Student: The target is a DUF4258 domain-containing protein from Alphaproteobacteria.

Target sequence: MTIKKKNWQSGLSPADATDGIRALVRDDEADAHIRVHFKKQLNERELLITDALHVLKHGFVYDQPEQSTQPGFWKYKMQGTSPNSGKRKLEIIIIPDFDQCGYKLITIYWVDGQ

Starting minibinder: DDDIDLLRLFVRIILRVYRRNMGRNRRFRRRRRGGGGDSDWDDDYDDDDDDDDDLIQMLIEQLRQFLRQIRRRA

Computed backbone of the complex, before any changes:
């Protein structure tokens, strides 16, 4: 599926975002940008970057996106489990750029709090 | 096999961060303002946090931890 051909800058449906983010993260040319806050959130939860990557590869978007501060870009809530999460669900806030083949990892937290 | 895929993606991230750090202008590597806002809304777009030299060191340590974990599972 080619998300670039969809009007992703108007916000993707949860189903399209799920497919698009999974494809984007698997793309060897994708440029990942990790915020310091995201790194801090991982450390506080004793999680690794590979836990985040697992959620992004296999997880689901359930909610409509929120617009970011930059017009045409959207925050998606990607949920899933990971090797170190057991059965607890994680949620990642991610801002993809499907035209530039990149994404920003904004934050990660437990869906059930904390 | 999923562990191998995650490892490959992780190594690619490390290489991209390393390349950005090595070949790029470093004029803003020093922290200019420590008091950036902690607002959830302001965190979604601006700044260049992923160019920190400490990020590379952290990622390498996380790679070691990941390799240890997959060996325990094997």

Tutor: All structures and binding effects discussed here are computed predictions, not measurements.

Student: What does L6->Y do to the binder?

Tutor: Predicted affinity decreases sharply. L6, in the binder's first helix, rests against target T50, L53 and H54. With tyrosine there is no reliable placement of the binder, so the new contacts are unknown, but the ring may be too bulky. The starting design remains our reference, the best so far.

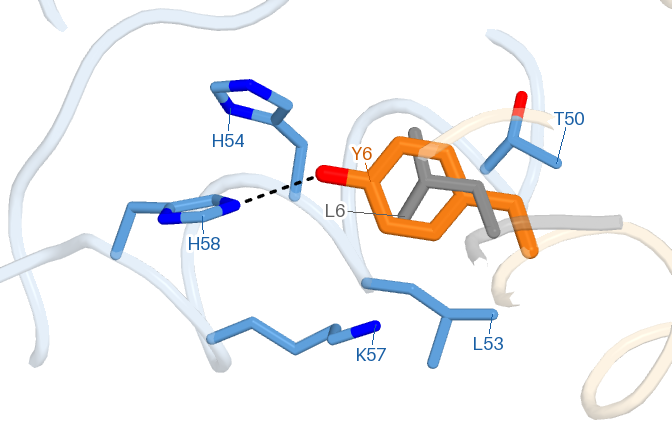
L6->Y beside target T50, L53, H54, K57 and H58, with the old side chain gray, the new one orange and target residues blue. Each close-up shows one of several predicted models, with close polar atoms joined by dashes; the text counts only contacts that most of the models share.

Student: What about R16->Y + F66->H?

Tutor: The calculation strongly disfavors the pair. In the reference, R16 lies against the target's acidic D31, and F66, in the second helix, covers target L48 and T50. The swaps remove a positive charge and make a greasy ring more polar. Either could matter, and the resulting pose is too uncertain to tell.

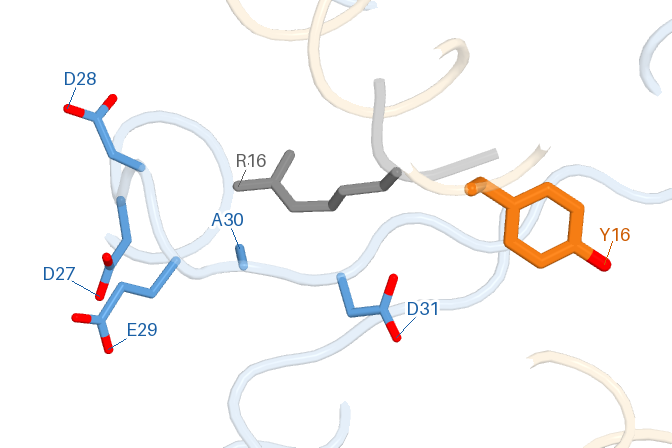
R16->Y laid onto the earlier pose, near target D27, D28, E29, A30 and D31.

Student: And F66->T alone?

Tutor: That design is expected to be a weaker binder. Its pose is uncertain too, but small, polar threonine probably cannot cover target L48 and T50 as phenylalanine does. F66 stays.

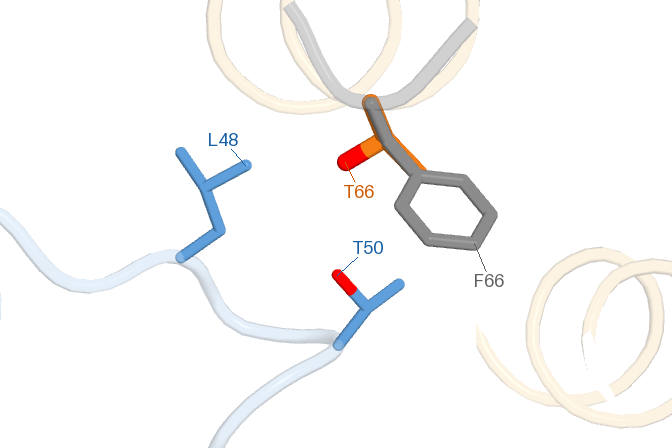
F66->T near target L48 and T50.

Student: How does L6->Q fare?

Tutor: The predicted effect is negative, though milder than with tyrosine. No dependable pose emerges. Glutamine is closer to leucine in size but brings a polar amide toward target L53, so both results suggest this spot prefers a compact, nonpolar side chain.

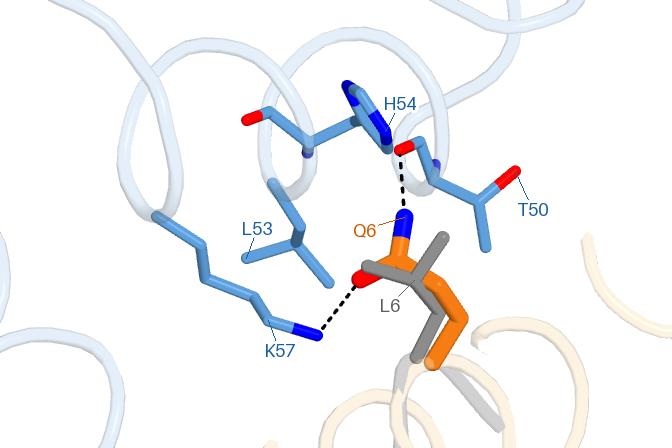
L6->Q near target T50, L53, H54 and K57.

Student: What happens with Y45->L?

Tutor: Predicted affinity is essentially unchanged. Y45, in the binder's long loop, only grazes target R35, T69 and K104, whereas leucine settles against target H37 and I106. The new contacts bring no clear advantage, and the reference keeps Y45.

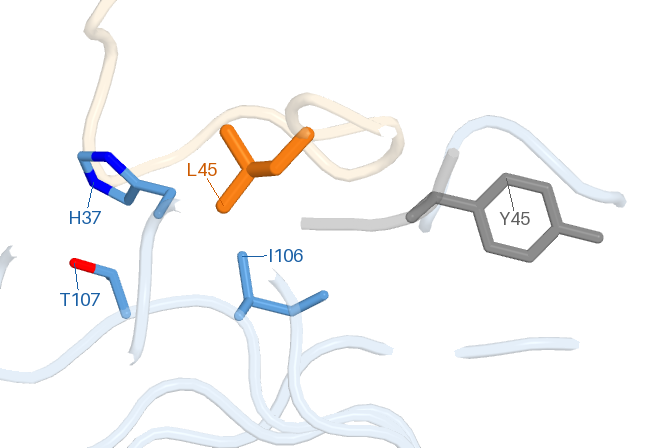
Y45->L, with the old binder laid onto the new pose, near target H37, I106 and T107.

Student: And D48->N + Q62->N?

Tutor: Predicted affinity increases, making this the new reference. Binder position 48, in the loop, has no lasting target contact either way. N62, in the second helix, keeps the glutamine's contact with target L48 and its hydrogen bond to the backbone of target I49. Elsewhere, binder D40 gains salt bridges to target R35 and K104, and binder D2 leans against target H58. Removing a charge from the very acidic loop might let it settle differently, but neither swap can be credited separately.

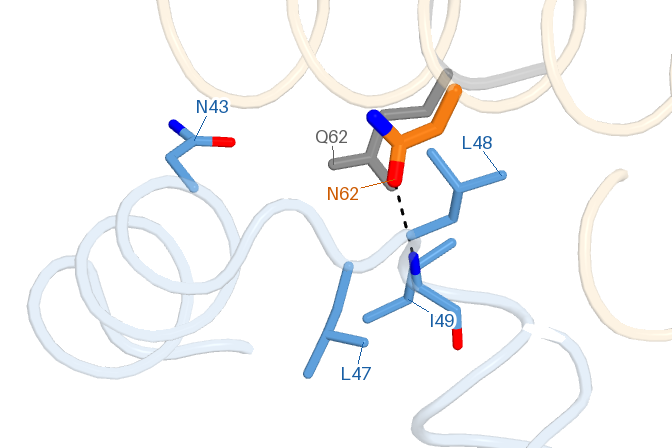
Q62->N near target N43, L47, L48 and I49.

Student: What comes of L6->Q + D49->I?

Tutor: This design is expected to be a much weaker binder. Q6 trades leucine's contacts with target L53 and H54 for a hydrogen bond to the backbone of target T50. Loop position 49 merely brushes the target with either residue, and the contacts just gained by binder D2 and D40 vanish. The result fits the earlier preference for L6, though the isoleucine may contribute.

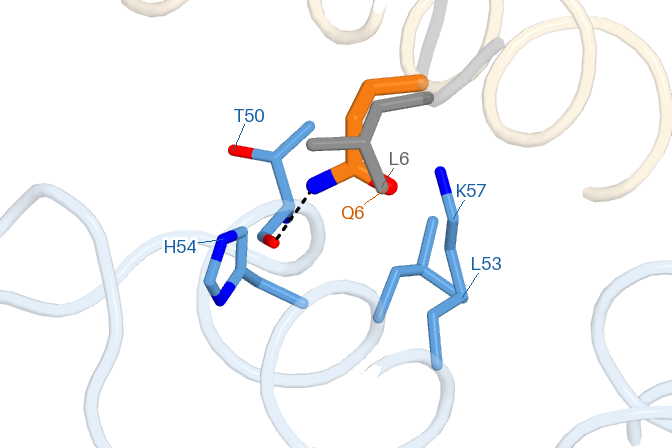
L6->Q near target T50, L53, H54 and K57.

Student: How about D5->P + D50->E?

Tutor: The predicted effect is strongly negative, and the binder cannot be placed with confidence. Binder D5 forms a salt bridge with target K57; proline removes that charge and may distort the first helix. Binder D50 has no persistent contact in this reference. That makes proline the likelier cause, but the swaps are not separated.

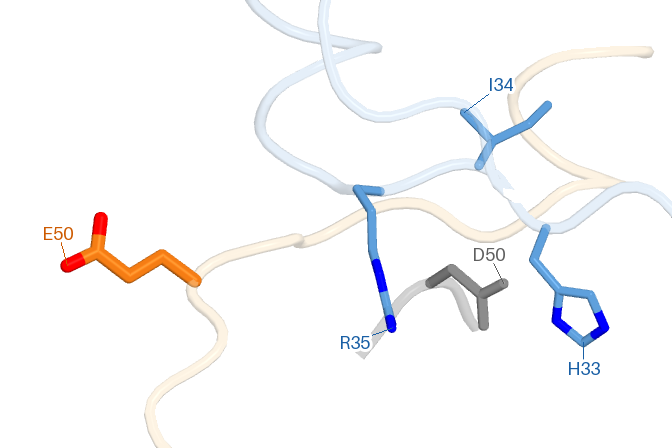
D50->E laid onto the earlier pose, near target H33, I34 and R35.

Student: What does D2->E do?

Tutor: The calculation favors it, so it joins the reference. E2, at the start of the first helix, keeps the salt bridge to target K57 and the contacts with H58, including a hydrogen bond. It also reaches target H54, so the extra length plausibly helps while preserving the charge. Elsewhere, binder D43 gains contacts with target S68 and T69, and binder M58 with target I49, while binder D40 loses its bridge to target R35.

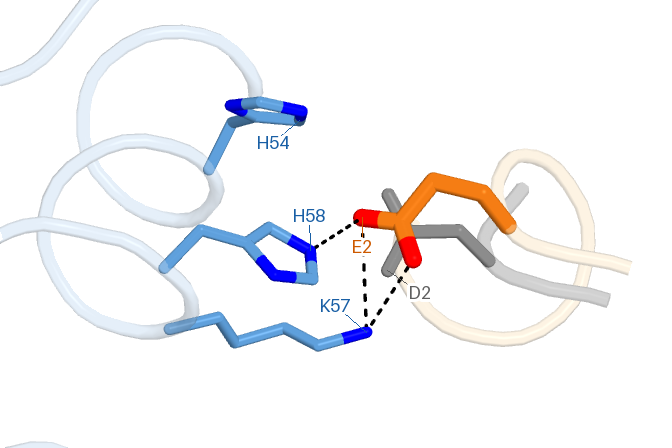
D2->E near target H54, K57 and H58.

Student: And L9->Y?

Tutor: Predicted affinity decreases steeply. Binder L9 fits against target R26 and K57, whose side chains have long nonpolar stems. The tyrosine design has no trustworthy pose, but, as at position 6, a large ring may crowd this face of the helix.

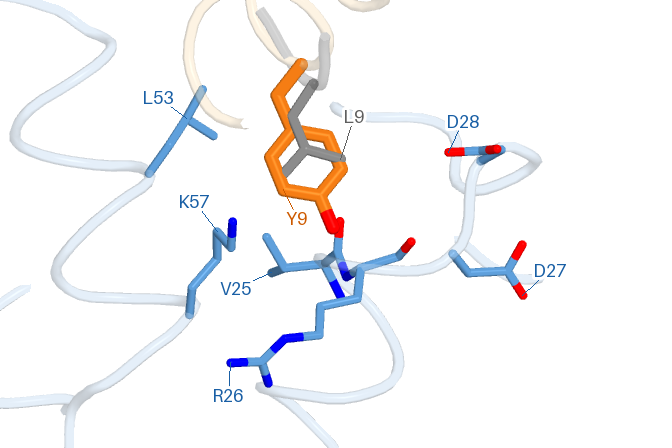
L9->Y near target V25, R26, D27, D28, L53 and K57.

Student: What is the result of D50->L?

Tutor: On this reference it is heavily disfavored by the calculation. Binder D50 only skims target I34 and R35, and the leucine design's placement is unreliable. The contacts don't explain so large a drop.

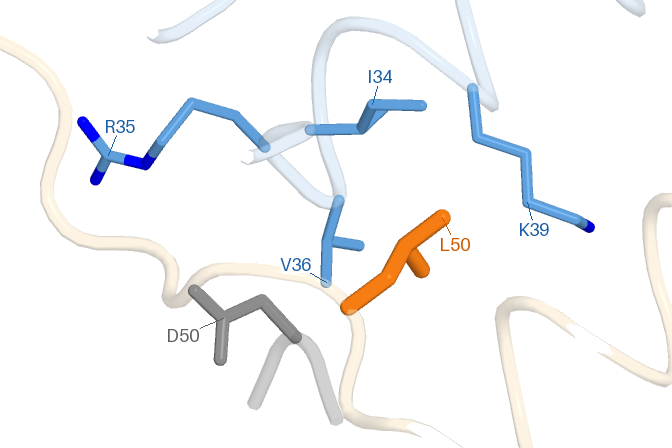
D50->L near target I34, R35, V36 and K39.

Student: And D5->E?

Tutor: The predicted effect is about neutral. The salt bridge to target K57 fades to a glancing contact, and binder D43 loses a hydrogen bond to the backbone of target T69. The extra length offers no apparent benefit here, so D5 stays.

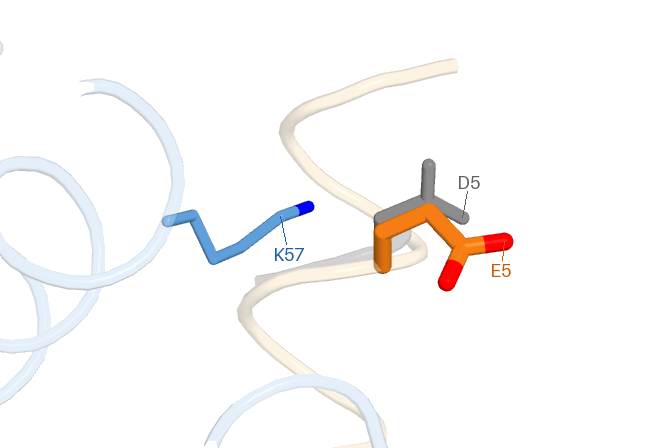
D5->E near target K57.

Student: What about Q69->M?

Tutor: Predicted affinity decreases. Q69, late in the binder's second helix, hydrogen-bonds to target N84. Methionine still touches N84 but lacks the amide for that bond, which probably accounts for the loss.

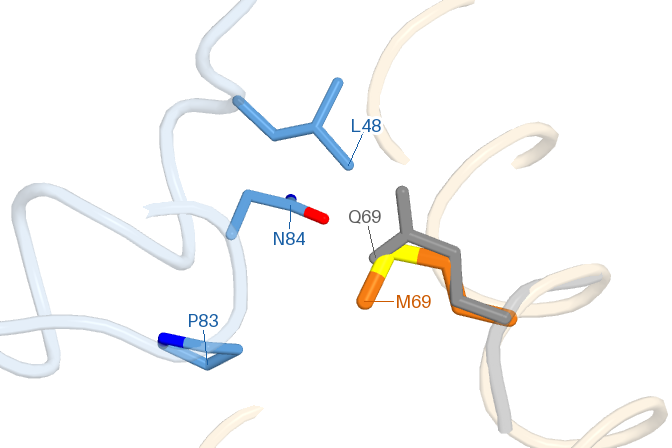
Q69->M near target L48, P83 and N84.

Student: How does F10->L turn out?

Tutor: It is expected to be a stronger binder and becomes the reference. Leucine keeps the ring's contacts with target I49 and T50. Binder L9 moves from target R26 to L53, and binder N62 now lies against target I49. Binder M58 loses touch with that residue, and binder R16 loses a hydrogen bond to the backbone of target A30. The smaller side chain may let the first helix sit more snugly on this nonpolar patch.

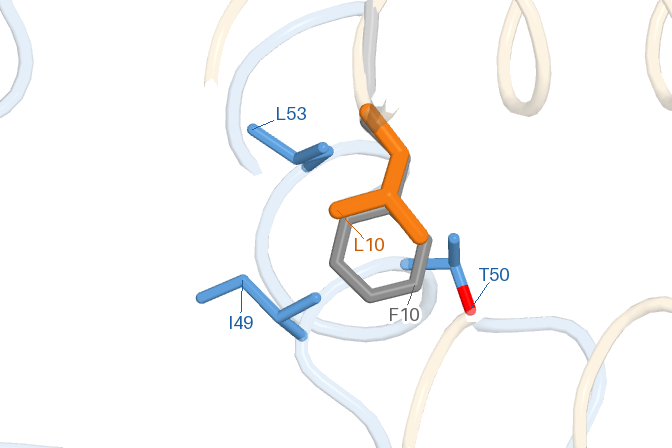
F10->L near target I49, T50 and L53.

Student: What does D50->L do on this reference?

Tutor: This time the predicted effect is positive, and the swap is kept. Where aspartate contacts only target I34, leucine nestles against I34, V36 and K39 and makes a backbone-to-backbone hydrogen bond with I34. A nonpolar side chain suits those neighbors. Binder D5 and D49 gain salt bridges to target K57 and R35, respectively, and binder R20 hydrogen-bonds to target H33, though binder I13 leaves target A32. Only F10->L distinguishes this design from the earlier one with L50. The prediction therefore depends on context, although the contacts don't show why.

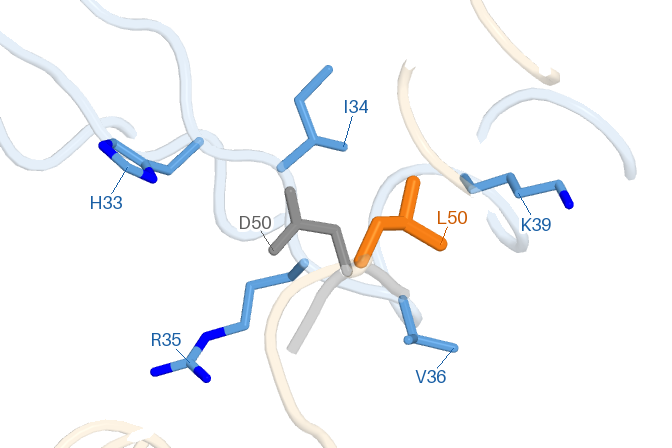
D50->L near target H33, I34, R35, V36 and K39.

Student: And E2->Q + R20->E?

Tutor: Predicted affinity decreases greatly, and the binder shifts. Q2 gives up target H54, K57 and H58 for T50 and P83. R20, in the first helix, had a salt bridge to target D31 and hydrogen bonds to H33 and the A32 backbone; E20 holds no stable contact and may be repelled by D31. Binder L6 and L9 also lose nonpolar contacts. Both swaps remove a charge pairing, so the blame cannot be apportioned.

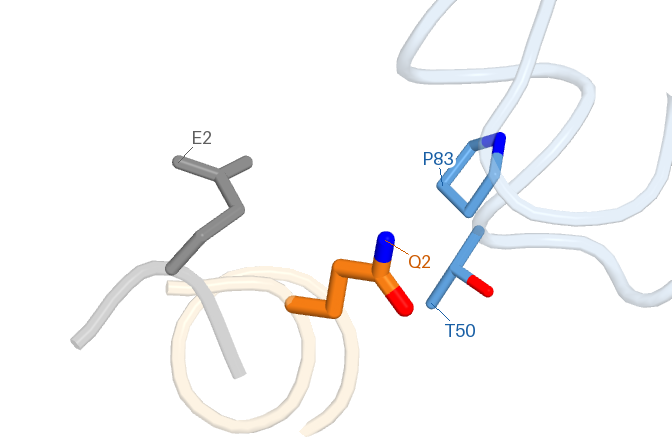
E2->Q, with the old binder laid onto the new pose, near target T50 and P83.

Student: What happens with R12->H?

Tutor: The calculation disfavors it by a wide margin. Binder R12 forms a salt bridge with target D28. Histidine, shorter and mostly uncharged, instead contacts target A30 and hydrogen-bonds to D31. The pose shifts, and binder E2 loses its hold on target K57 and H58. The arginine seems to help keep the whole helix in register.

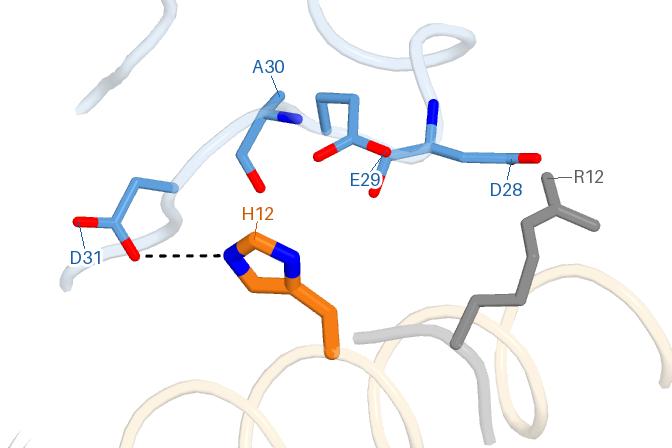
R12->H, with the old binder laid onto the new pose, near target D28, E29, A30 and D31.

Student: Which design is best overall?

Tutor: The one carrying D2->E + F10->L + D48->N + D50->L + Q62->N. It is expected to be a much stronger binder than the start, and its interface is modelled with confidence.

Final sequence: DEDIDLLRLLVRIILRVYRRNMGRNRRFRRRRRGGGGDSDWDDDYDDNDLDDDDLIQMLIENLRQFLRQIRRRA

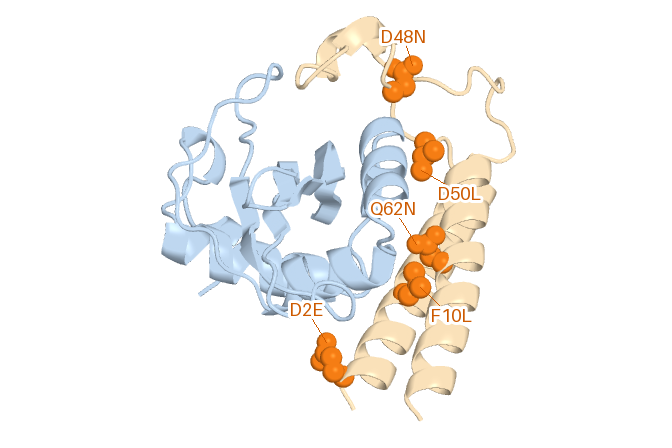
The final complex, with the target pale blue, the binder pale orange and side chains that differ from the start as orange spheres.

Student: So what does this target want from a binder?

Tutor: The predictions favor a first helix with a nonpolar middle and charged flanks. Binder L6, L9, L10 and I13 gather around target L53, and leucine beats the aromatic alternatives at 6, 9 and 10. On one flank, acidic E2 and D5 meet target K57, with E2 also reaching H54 and H58. On the other, R12, R16 and R20 face target D28, E29 and D31, although only R12 is tested alone.

In the second helix, they favor F66 against target T50 and an amide at 69 for target N84, while binder M58, L59 and N62 surround target I49. In the loop, binder D49 pairs with target R35 and K104, and L50 suits target I34 and V36, a benefit seen only with L10 present.

They argue against tyrosine or glutamine at binder position 6, tyrosine at 9, a small polar residue at 66, and giving up the salt bridge at 12 or the hydrogen bond at 69. Proline in the first helix and charge reversal at 20 also look risky, though both appear only in paired swaps.